The target was an SRPBCC domain-containing protein from Pinibacter, possibly a single domain of it. Its site spanned helices, strands and loops, mixing aromatic and aliphatic side chains with charged ones.

Target sequence: MELPVKATVTHSFAAPAEKVFDAWFDPAMISRFMFGPQLRDEQIISIHPGRKVGDSFSFVVRRQGNDYDHIGEYVEIDKPKRLVFTWAVRQDLPAKSQIVIDIEPRGTGCFMTLTHEMAKEAENFTEQAKAAWSKMLNALDGAAS

The starting design was a 63-residue minibinder: MTEEEALEYLKKKGRIKSEEPKEELMKFYRDFAKEKGEGAPDFKEVFLRKLAIVLMIMTLIFP

This is the structural model for those sequences.
């Protein structure tokens, strides 16, 4: 499946790379920076990250009475420098996207580049995708500080 | 498939409230109809497959 549409955001974090990286696998952190009522009108139902390349994960939220299961699979895990996973919704399979995260140490903190790779049909959604991920990365910086 | 049929499909899947279409979905339908041609025999099949991609993205980047 081709994912030619890219939405890229960057963020400078106060926390070191290892702490920022580990947040993507920590249910408590995920519940603070990716989902929850402080981010948007939703209720967290369950947060089940995986651990290794090839593992699946599932993050379920409820919005206006409907449950949305955010699912994917870890494609690359190179702690603390790089994380790649597929990013999809169970009810819309086989449709999927991919998240590519690169992290560089910078002094006592780190610098992240996050790219959401999407199918051609998402070409009109790149600005909204950038806004959504920037909001989540701002929350991650707060949670990790 | 018509715009109305697409909206009814979305209501059944719980993706929009009943009489309130999303601008992004309406633009997607219009662009697809312009490109594909309304009379194409596989219009509905191809549209619904592509629509799933758009619905997925809208969920993943929900504001």
């Amino acid at each position: 499946m081709e994912l030619p549409v890219k939405a890229t955001v960057t963020h400078s974090f106060a926390a070191p790379a290892e702490k920022v990286f580990d947040a993507w696998f920590d249910p408590a952190m995920i519940s603070r920076f990716m989902f929850g009522p402080q981010l948007r009108d939703e209720q967290i139902i369950s947060i089940h990250p995986g651990r290794k390349v090839g593992d699946s994960f599932s993050f379920v939220v409820r919005r206006q009475g409907n449950d949305y299961d955010h699912i994917g699979e870890y494609v690359e895990i190179d702690k603390p420098k790089r994380l790649v996973f597929t990013w999809a919704v169970r009810q819309d399979l086989p449709a999927k996207s991919q998240i590519v995260i690169d992290i560089e140490p910078r002094g006592t903190g780190c610098f992240m580049t996050l790219t959401h790779e999407m199918a051609k049909e998402a070409e009109n959604f790149t600005e909204q995708a950038k806004a959504a991920w920037s909001k989540m990365l701002n929350a991650l910086d707060g949670a990790a500080s | 498939m018509t715009e109305e049929e697409a909206l009814e499909y979305l209501k059944k899947k719980g993706r929009i409230k009943s009489e309130e279409p999303k601008e992004e979905l309406m633009k997607f339908y219009r662009d697809f109809a312009k490109e594909k041609g309304e009379g194409a025999p596989d219009f509905k099949e191809v549209f619904l497959r592509k629509l799933a991609i758009v619905l997925m993205i809208m969920t993943l980047i929900f504001p």

All structures and outcomes here were computed predictions, and none was tested experimentally. Below, names such as F125 always denote target residues, while binder residues are given by position.

The binder initially laid its third helix across the site, from A119, E121 and F125 to the strand residues Y68, H70, W87 and V89. Its loops reached R40, R63 and D92.

## Design 1

The first mutations were L to K at position 55 and I to T at position 57, both in the third helix. The leucine had only grazed D92, while the isoleucine had rested against M118, A122 and F125. This design underperformed the start in silico. Lysine remained marginal, and threonine lost F125. A polar group beside M118 may have been unfavorable, but either mutation could have been responsible.

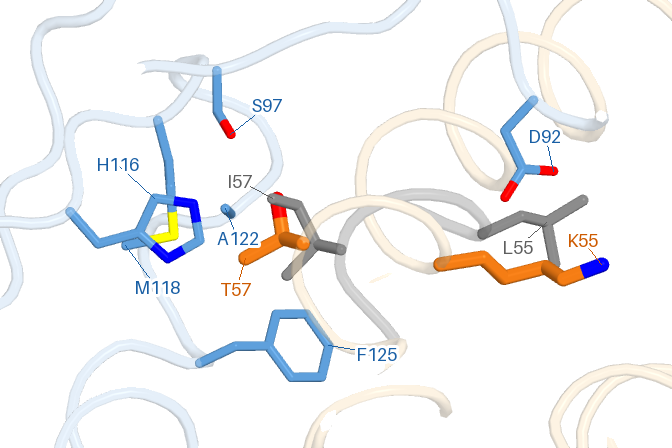
I to T at position 57 and L to K at position 55, with old side chains gray, new ones orange and target residues, including D92, M118 and F125, blue. These views use one predicted model apiece and draw its polar contacts as dashes; only those that persist from model to model count as bonds in the text.

## Design 2

K to M at position 50 came with I to E at position 57. The lysine had formed a salt bridge with E121, and the isoleucine had covered the patch around M118. The modelled interaction got far weaker, with no reliable placement of the binder. Removing a charge pair while bringing a carboxylate to a nonpolar surface was a plausible cause.

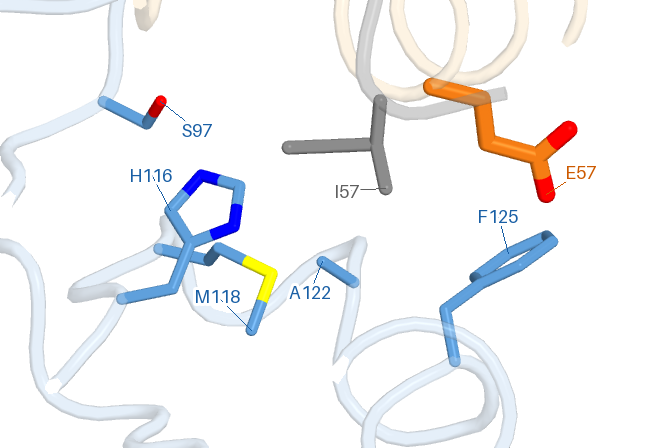
I to E at position 57, overlaid on the earlier pose beside M118, A122 and F125.

## Design 3

This design combined K to L at position 50, I to M at position 57 and I to T at position 61. The original residues had touched E121, the M118 patch, and F125, Q128 and A129, respectively. It underperformed the start by a wide margin in silico. Its pose was too uncertain to show which mutation mattered.

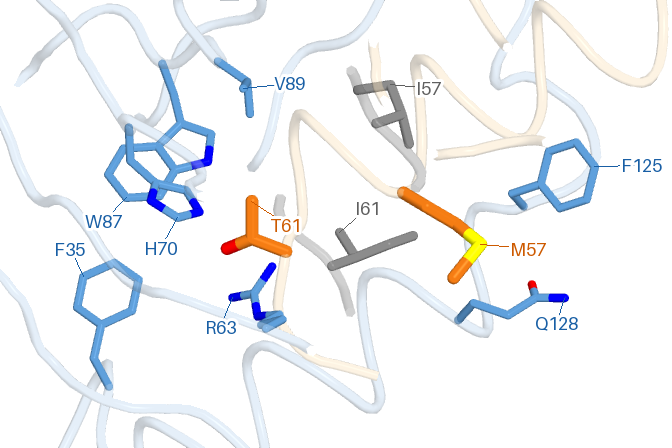
I to T at position 61 and I to M at position 57, shown with W87, F125 and Q128.

## Design 4

K to I at position 50 replaced the partner of E121, and L to F at position 55 enlarged a residue that had skimmed D92. The pair was expected to hurt greatly, and no dependable pose emerged. Every design that removed the positive charge at position 50 fared this way, suggesting that the salt bridge mattered, although that change was never made alone.

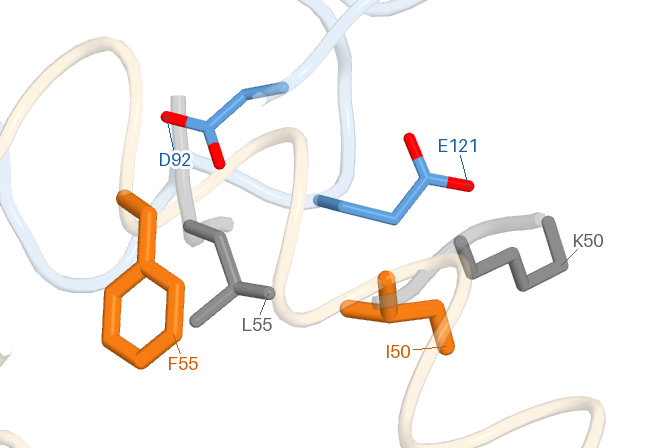
K to I at position 50 and L to F at position 55, with D92 and E121.

## Design 5

The mutations were R to Q at position 15, L to A at position 60 and F to Q at position 62. Arginine had paired with D92, leucine had nestled among H70, W87, A88, V89 and H116, and phenylalanine had lain against R40 and R63. The modelled interaction became much weaker. The D92 salt bridge vanished, and alanine made only a backbone hydrogen bond to W87. Lost charge pairing and lost nonpolar bulk probably both contributed.

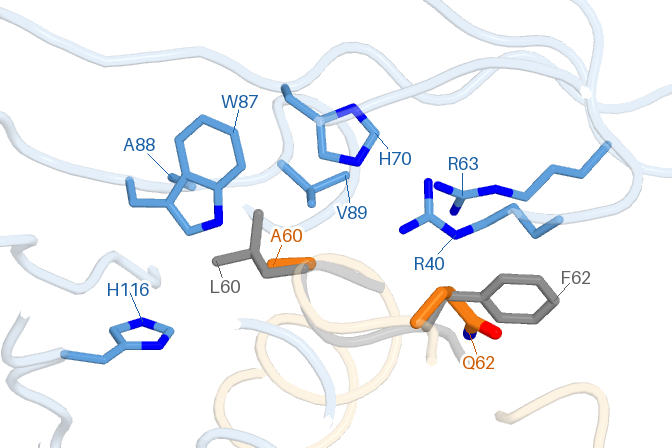
L to A at position 60 and F to Q at position 62, with R40, R63 and W87.

## Design 6

At the binder's tail, F to Y at position 62 accompanied P to N at position 63. Phenylalanine had contacted R40 and R63, while proline had brushed R40 and K135. This design outperformed the start in silico and became the best design so far. Tyrosine made a backbone hydrogen bond to R63 in place of the earlier one to R40, and asparagine lightly touched R63 and Q64. These contacts did not clearly explain the gain.

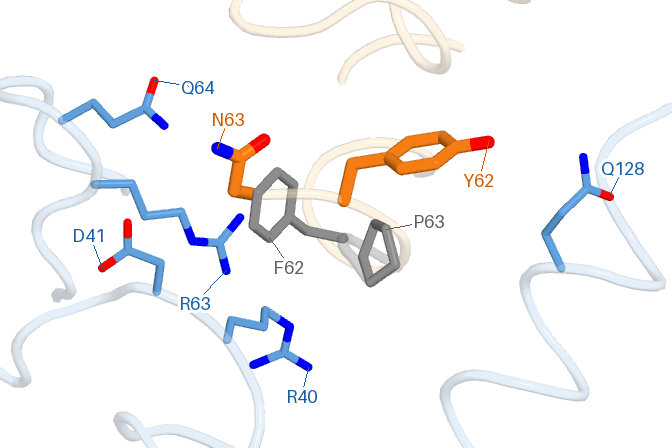
F to Y at position 62 and P to N at position 63, near R40, R63 and Q64.

## Design 7

I to V at position 53 shortened a side chain that had met A95, A119 and E121. The modelled interaction was essentially unchanged, and the mutation was not kept. Valine held A119 and E121 but missed A95, so that contact seemed dispensable.

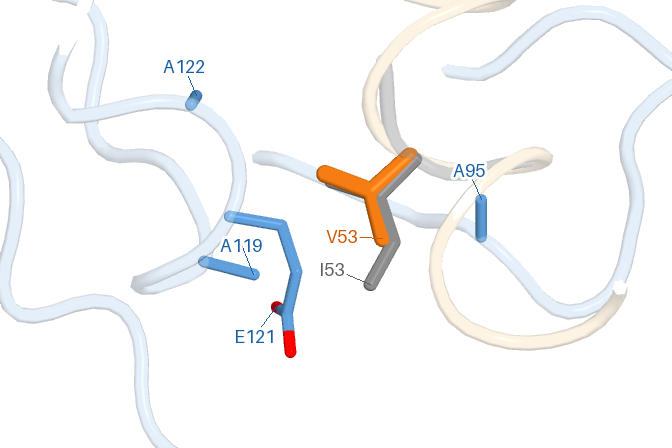
I to V at position 53, with A95, A119 and E121.

## Design 8

I to L at position 53 was paired with V to L at position 54. The isoleucine had touched A95, A119 and E121, and the valine E121 and F125. In silico, the result underperformed the best design so far. Position 53 kept its partners, while position 54 lost E121. Beta-branched side chains may have fitted this stretch better.

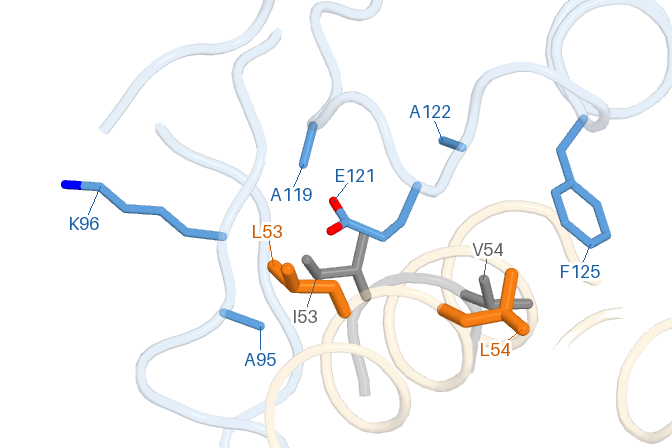
I to L at position 53 and V to L at position 54, with A119, E121 and F125.

## Design 9

R to K at position 15 and K to R at position 50 exchanged the residues that had paired with D92 and E121. The swap was expected to hurt. Both salt bridges survived, but position 15 no longer leaned on Y68, suggesting that side-chain shape mattered as well as charge.

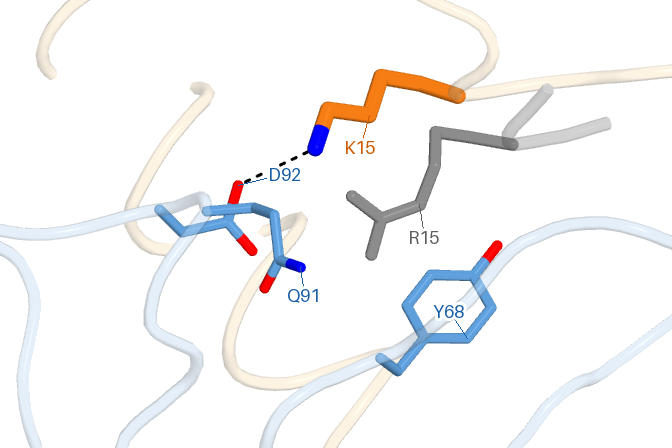
R to K at position 15, with Y68, Q91 and D92.

## Design 10

M to Q at position 56 altered a residue that had lain against A88, A95 and K96, its backbone hydrogen-bonded to D92. The modelled interaction got weaker. Glutamine kept K96 and hydrogen-bonded to S97, but gave up the other partners. The new polar contacts apparently did not repay the loss of methionine's fit.

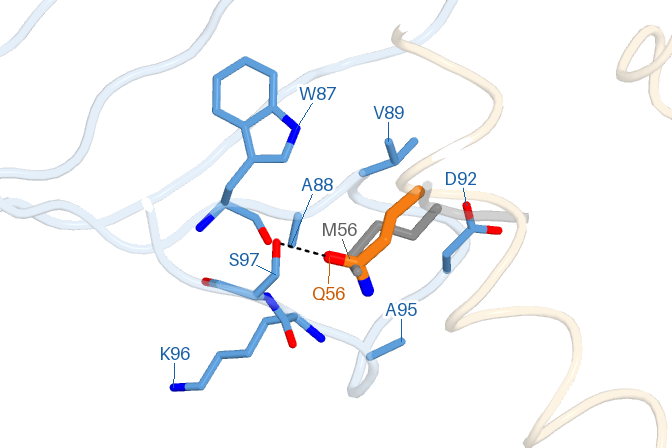
M to Q at position 56, with A88, A95, K96 and S97.

## Design 11

P to Q at position 21 changed a second-helix residue that had made no lasting target contact. It was expected to help and was carried forward. Glutamine also stayed off the target, but the lysine at position 17 gained a hydrogen bond to the R63 backbone. The benefit was presumably indirect, perhaps through a shift in the neighboring binder loop.

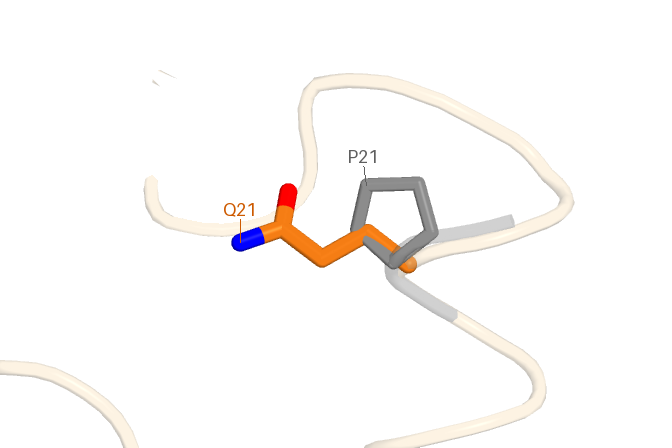
P to Q at position 21, with no target residue near enough to draw.

## Design 12

I to V at position 53 returned alongside T to V at position 59. Isoleucine had contacted A95, A119 and E121, and threonine had sat against Y68 and V89, its backbone bonded to R63. The design roughly matched the best design so far in silico and was not kept. The valine at position 59 added H70, but the A95 contact and binder loop contacts with Y68 and R63 disappeared, possibly offsetting it.

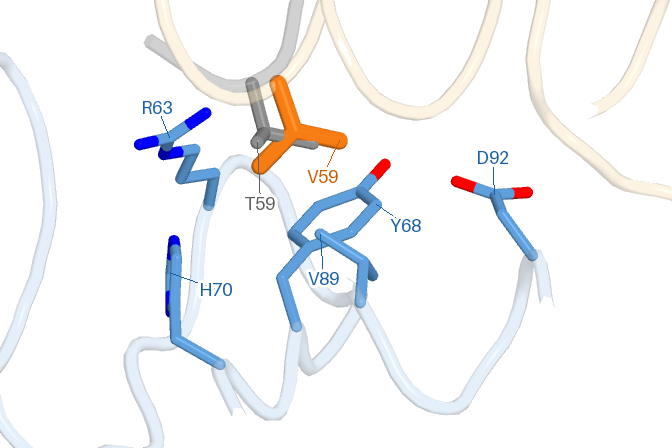
T to V at position 59, with R63, Y68, H70 and V89.

## Design 13

The mutations were M to F at position 56, L to W at position 60 and I to N at position 61. Methionine had occupied the A88 patch, leucine by now lay against W133, and isoleucine had met F125 and Q128. The modelled interaction weakened sharply, leaving the pose unresolved. The large rings may have crowded the site while asparagine removed nonpolar surface.

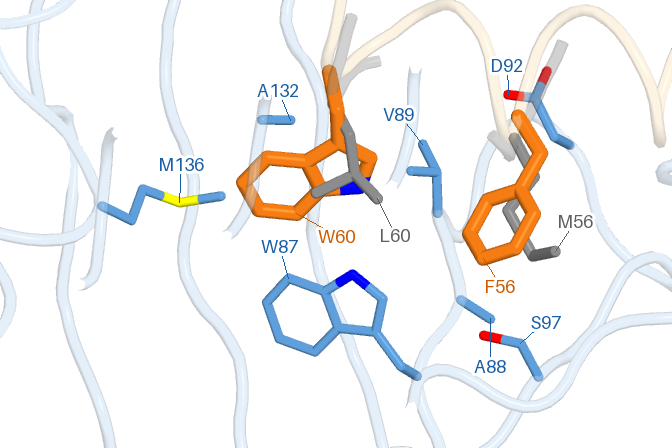
M to F at position 56 and L to W at position 60, with W87, A88 and M136.

## Design 14

K to A at position 17, A to S at position 52 and L to R at position 60 came together. Lysine had reached R63, Q64, N66 and Y68, alanine D92, and leucine W133. This design heavily underperformed in silico. Position 17 let go of the target, while serine kept D92. Arginine reached M34, F35, W87 and M136 but sat near the positive R40 and R63, so repulsion probably added to the cost.

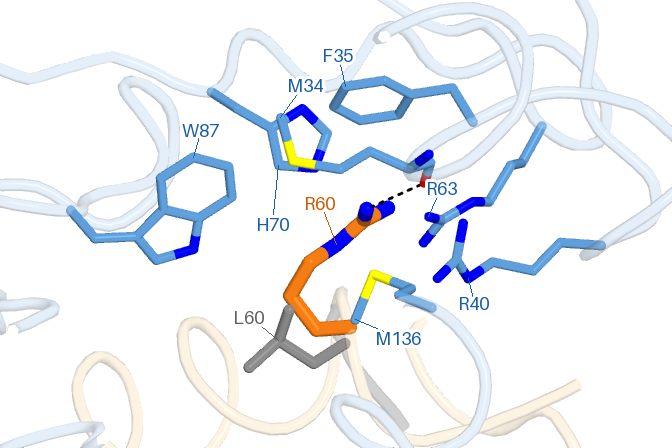
L to R at position 60, with F35, R40, R63 and W87.

## Design 15

This design carried G to P at position 37, I to V at position 57 and T to V at position 59. The loop glycine had lacked stable target contacts, isoleucine had touched M118 and F125, and threonine R63, Y68 and V89. The modelled interaction got stronger, and all three mutations were kept. Position 57 retained only M118, position 59 added H70, and the binder's terminal asparagine hydrogen-bonded to the D41 backbone. Proline may have stiffened its loop, or the valines may have seated the helix better, but no mutation could be credited alone.

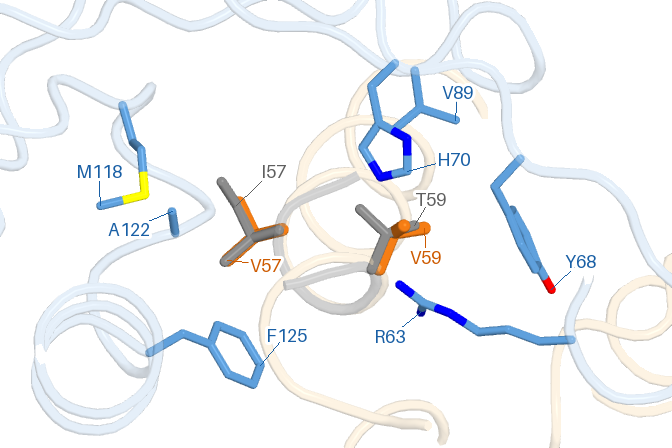
T to V at position 59 and I to V at position 57, with H70, V89 and M118.

## Design 16

L to N at position 55 replaced a residue that had scarcely reached D92. It was expected to hurt greatly relative to the best design so far. Asparagine touched D92 just as lightly, so the contacts offered no explanation. Leucine may have supported the binder's own fold, and asparagine is generally a poor helix former.

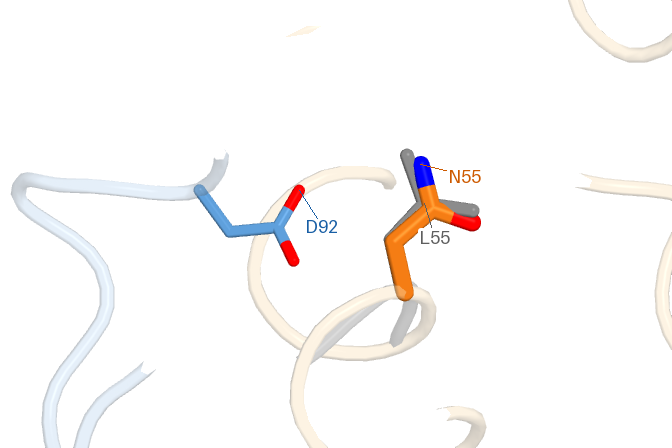
L to N at position 55, beside D92.

## Design 17

L to K at position 60 changed a side chain that had settled against A129, A132 and W133. The modelled interaction became far weaker. Lysine instead met R40, W87 and M136, with its charge close to both R40 and R63. As with arginine, a cation appeared ill suited to a hydrophobic pocket with a positive rim.

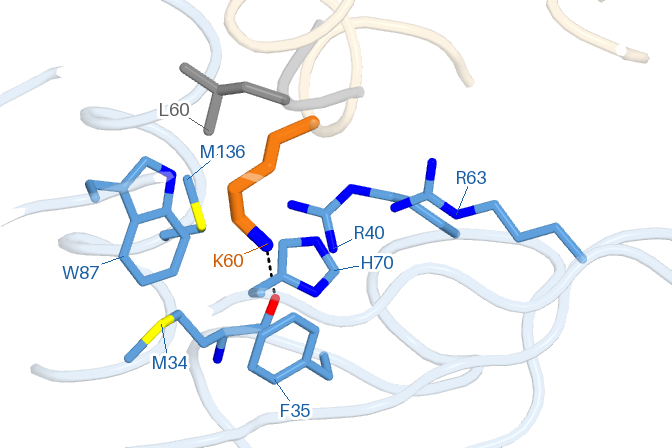
L to K at position 60, with R40, R63, W87 and M136.

## Design 18

M to L at position 56 was combined with I to L at position 61. Methionine had touched A88, V89, D92, A95 and K96, and isoleucine F125 and Q128. In silico, the design underperformed by a large margin. Position 56 gained W87 but lost its backbone hydrogen bond to D92, position 61 lost F125, and position 60 left A129 and A132. Altered branching may have shifted the helix.

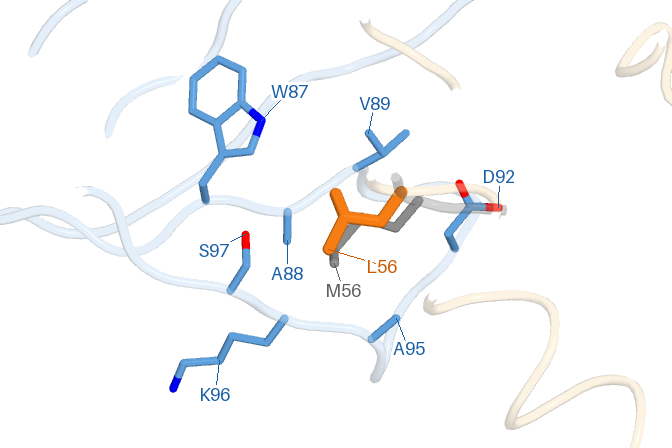
M to L at position 56, with W87, A88, V89 and D92.

## The resulting binder

Design 15 was the best overall and far outperformed the start in silico. It carried P to Q at position 21, G to P at position 37, I to V at position 57, T to V at position 59, F to Y at position 62 and P to N at position 63.

Final sequence: MTEEEALEYLKKKGRIKSEEQKEELMKFYRDFAKEKPEGAPDFKEVFLRKLAIVLMVMVLIYN

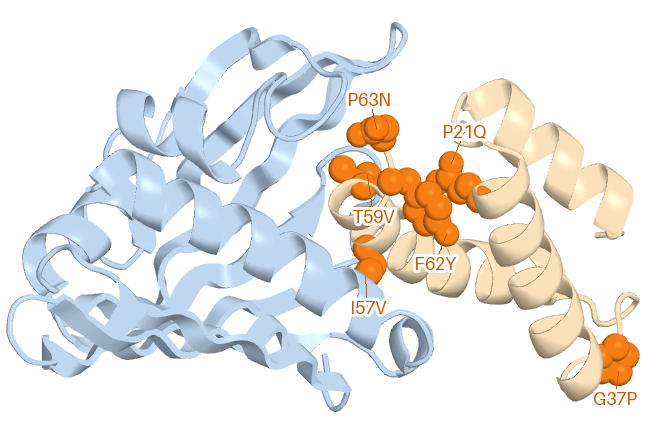
The whole final complex, with the target pale blue, the binder pale orange and side chains that differ from the start as orange spheres.

The predictions favored a largely nonpolar third helix with closely fitted side chains: methionine at position 56 against A88 and V89, leucine at 60 against A129, A132 and W133, and isoleucine at 61 against F125 and Q128. Beta-branched residues suited the surrounding positions, with isoleucine or valine at 53 and valine at 54, 57 and 59. Around that core, they favored arginine at 15 for D92, lysine at 50 for E121, and a tyrosine and asparagine tail near R63 and D41. Leucine at 55 and glutamine at 21 were preferred despite little or no target contact.

The clearest things to avoid were a positive charge at position 60, glutamine at 56 and asparagine at 55. Combined mutations also argued, less directly, against neutralizing position 50, placing polar residues at 57 or 61, and putting large aromatics at 56 and 60.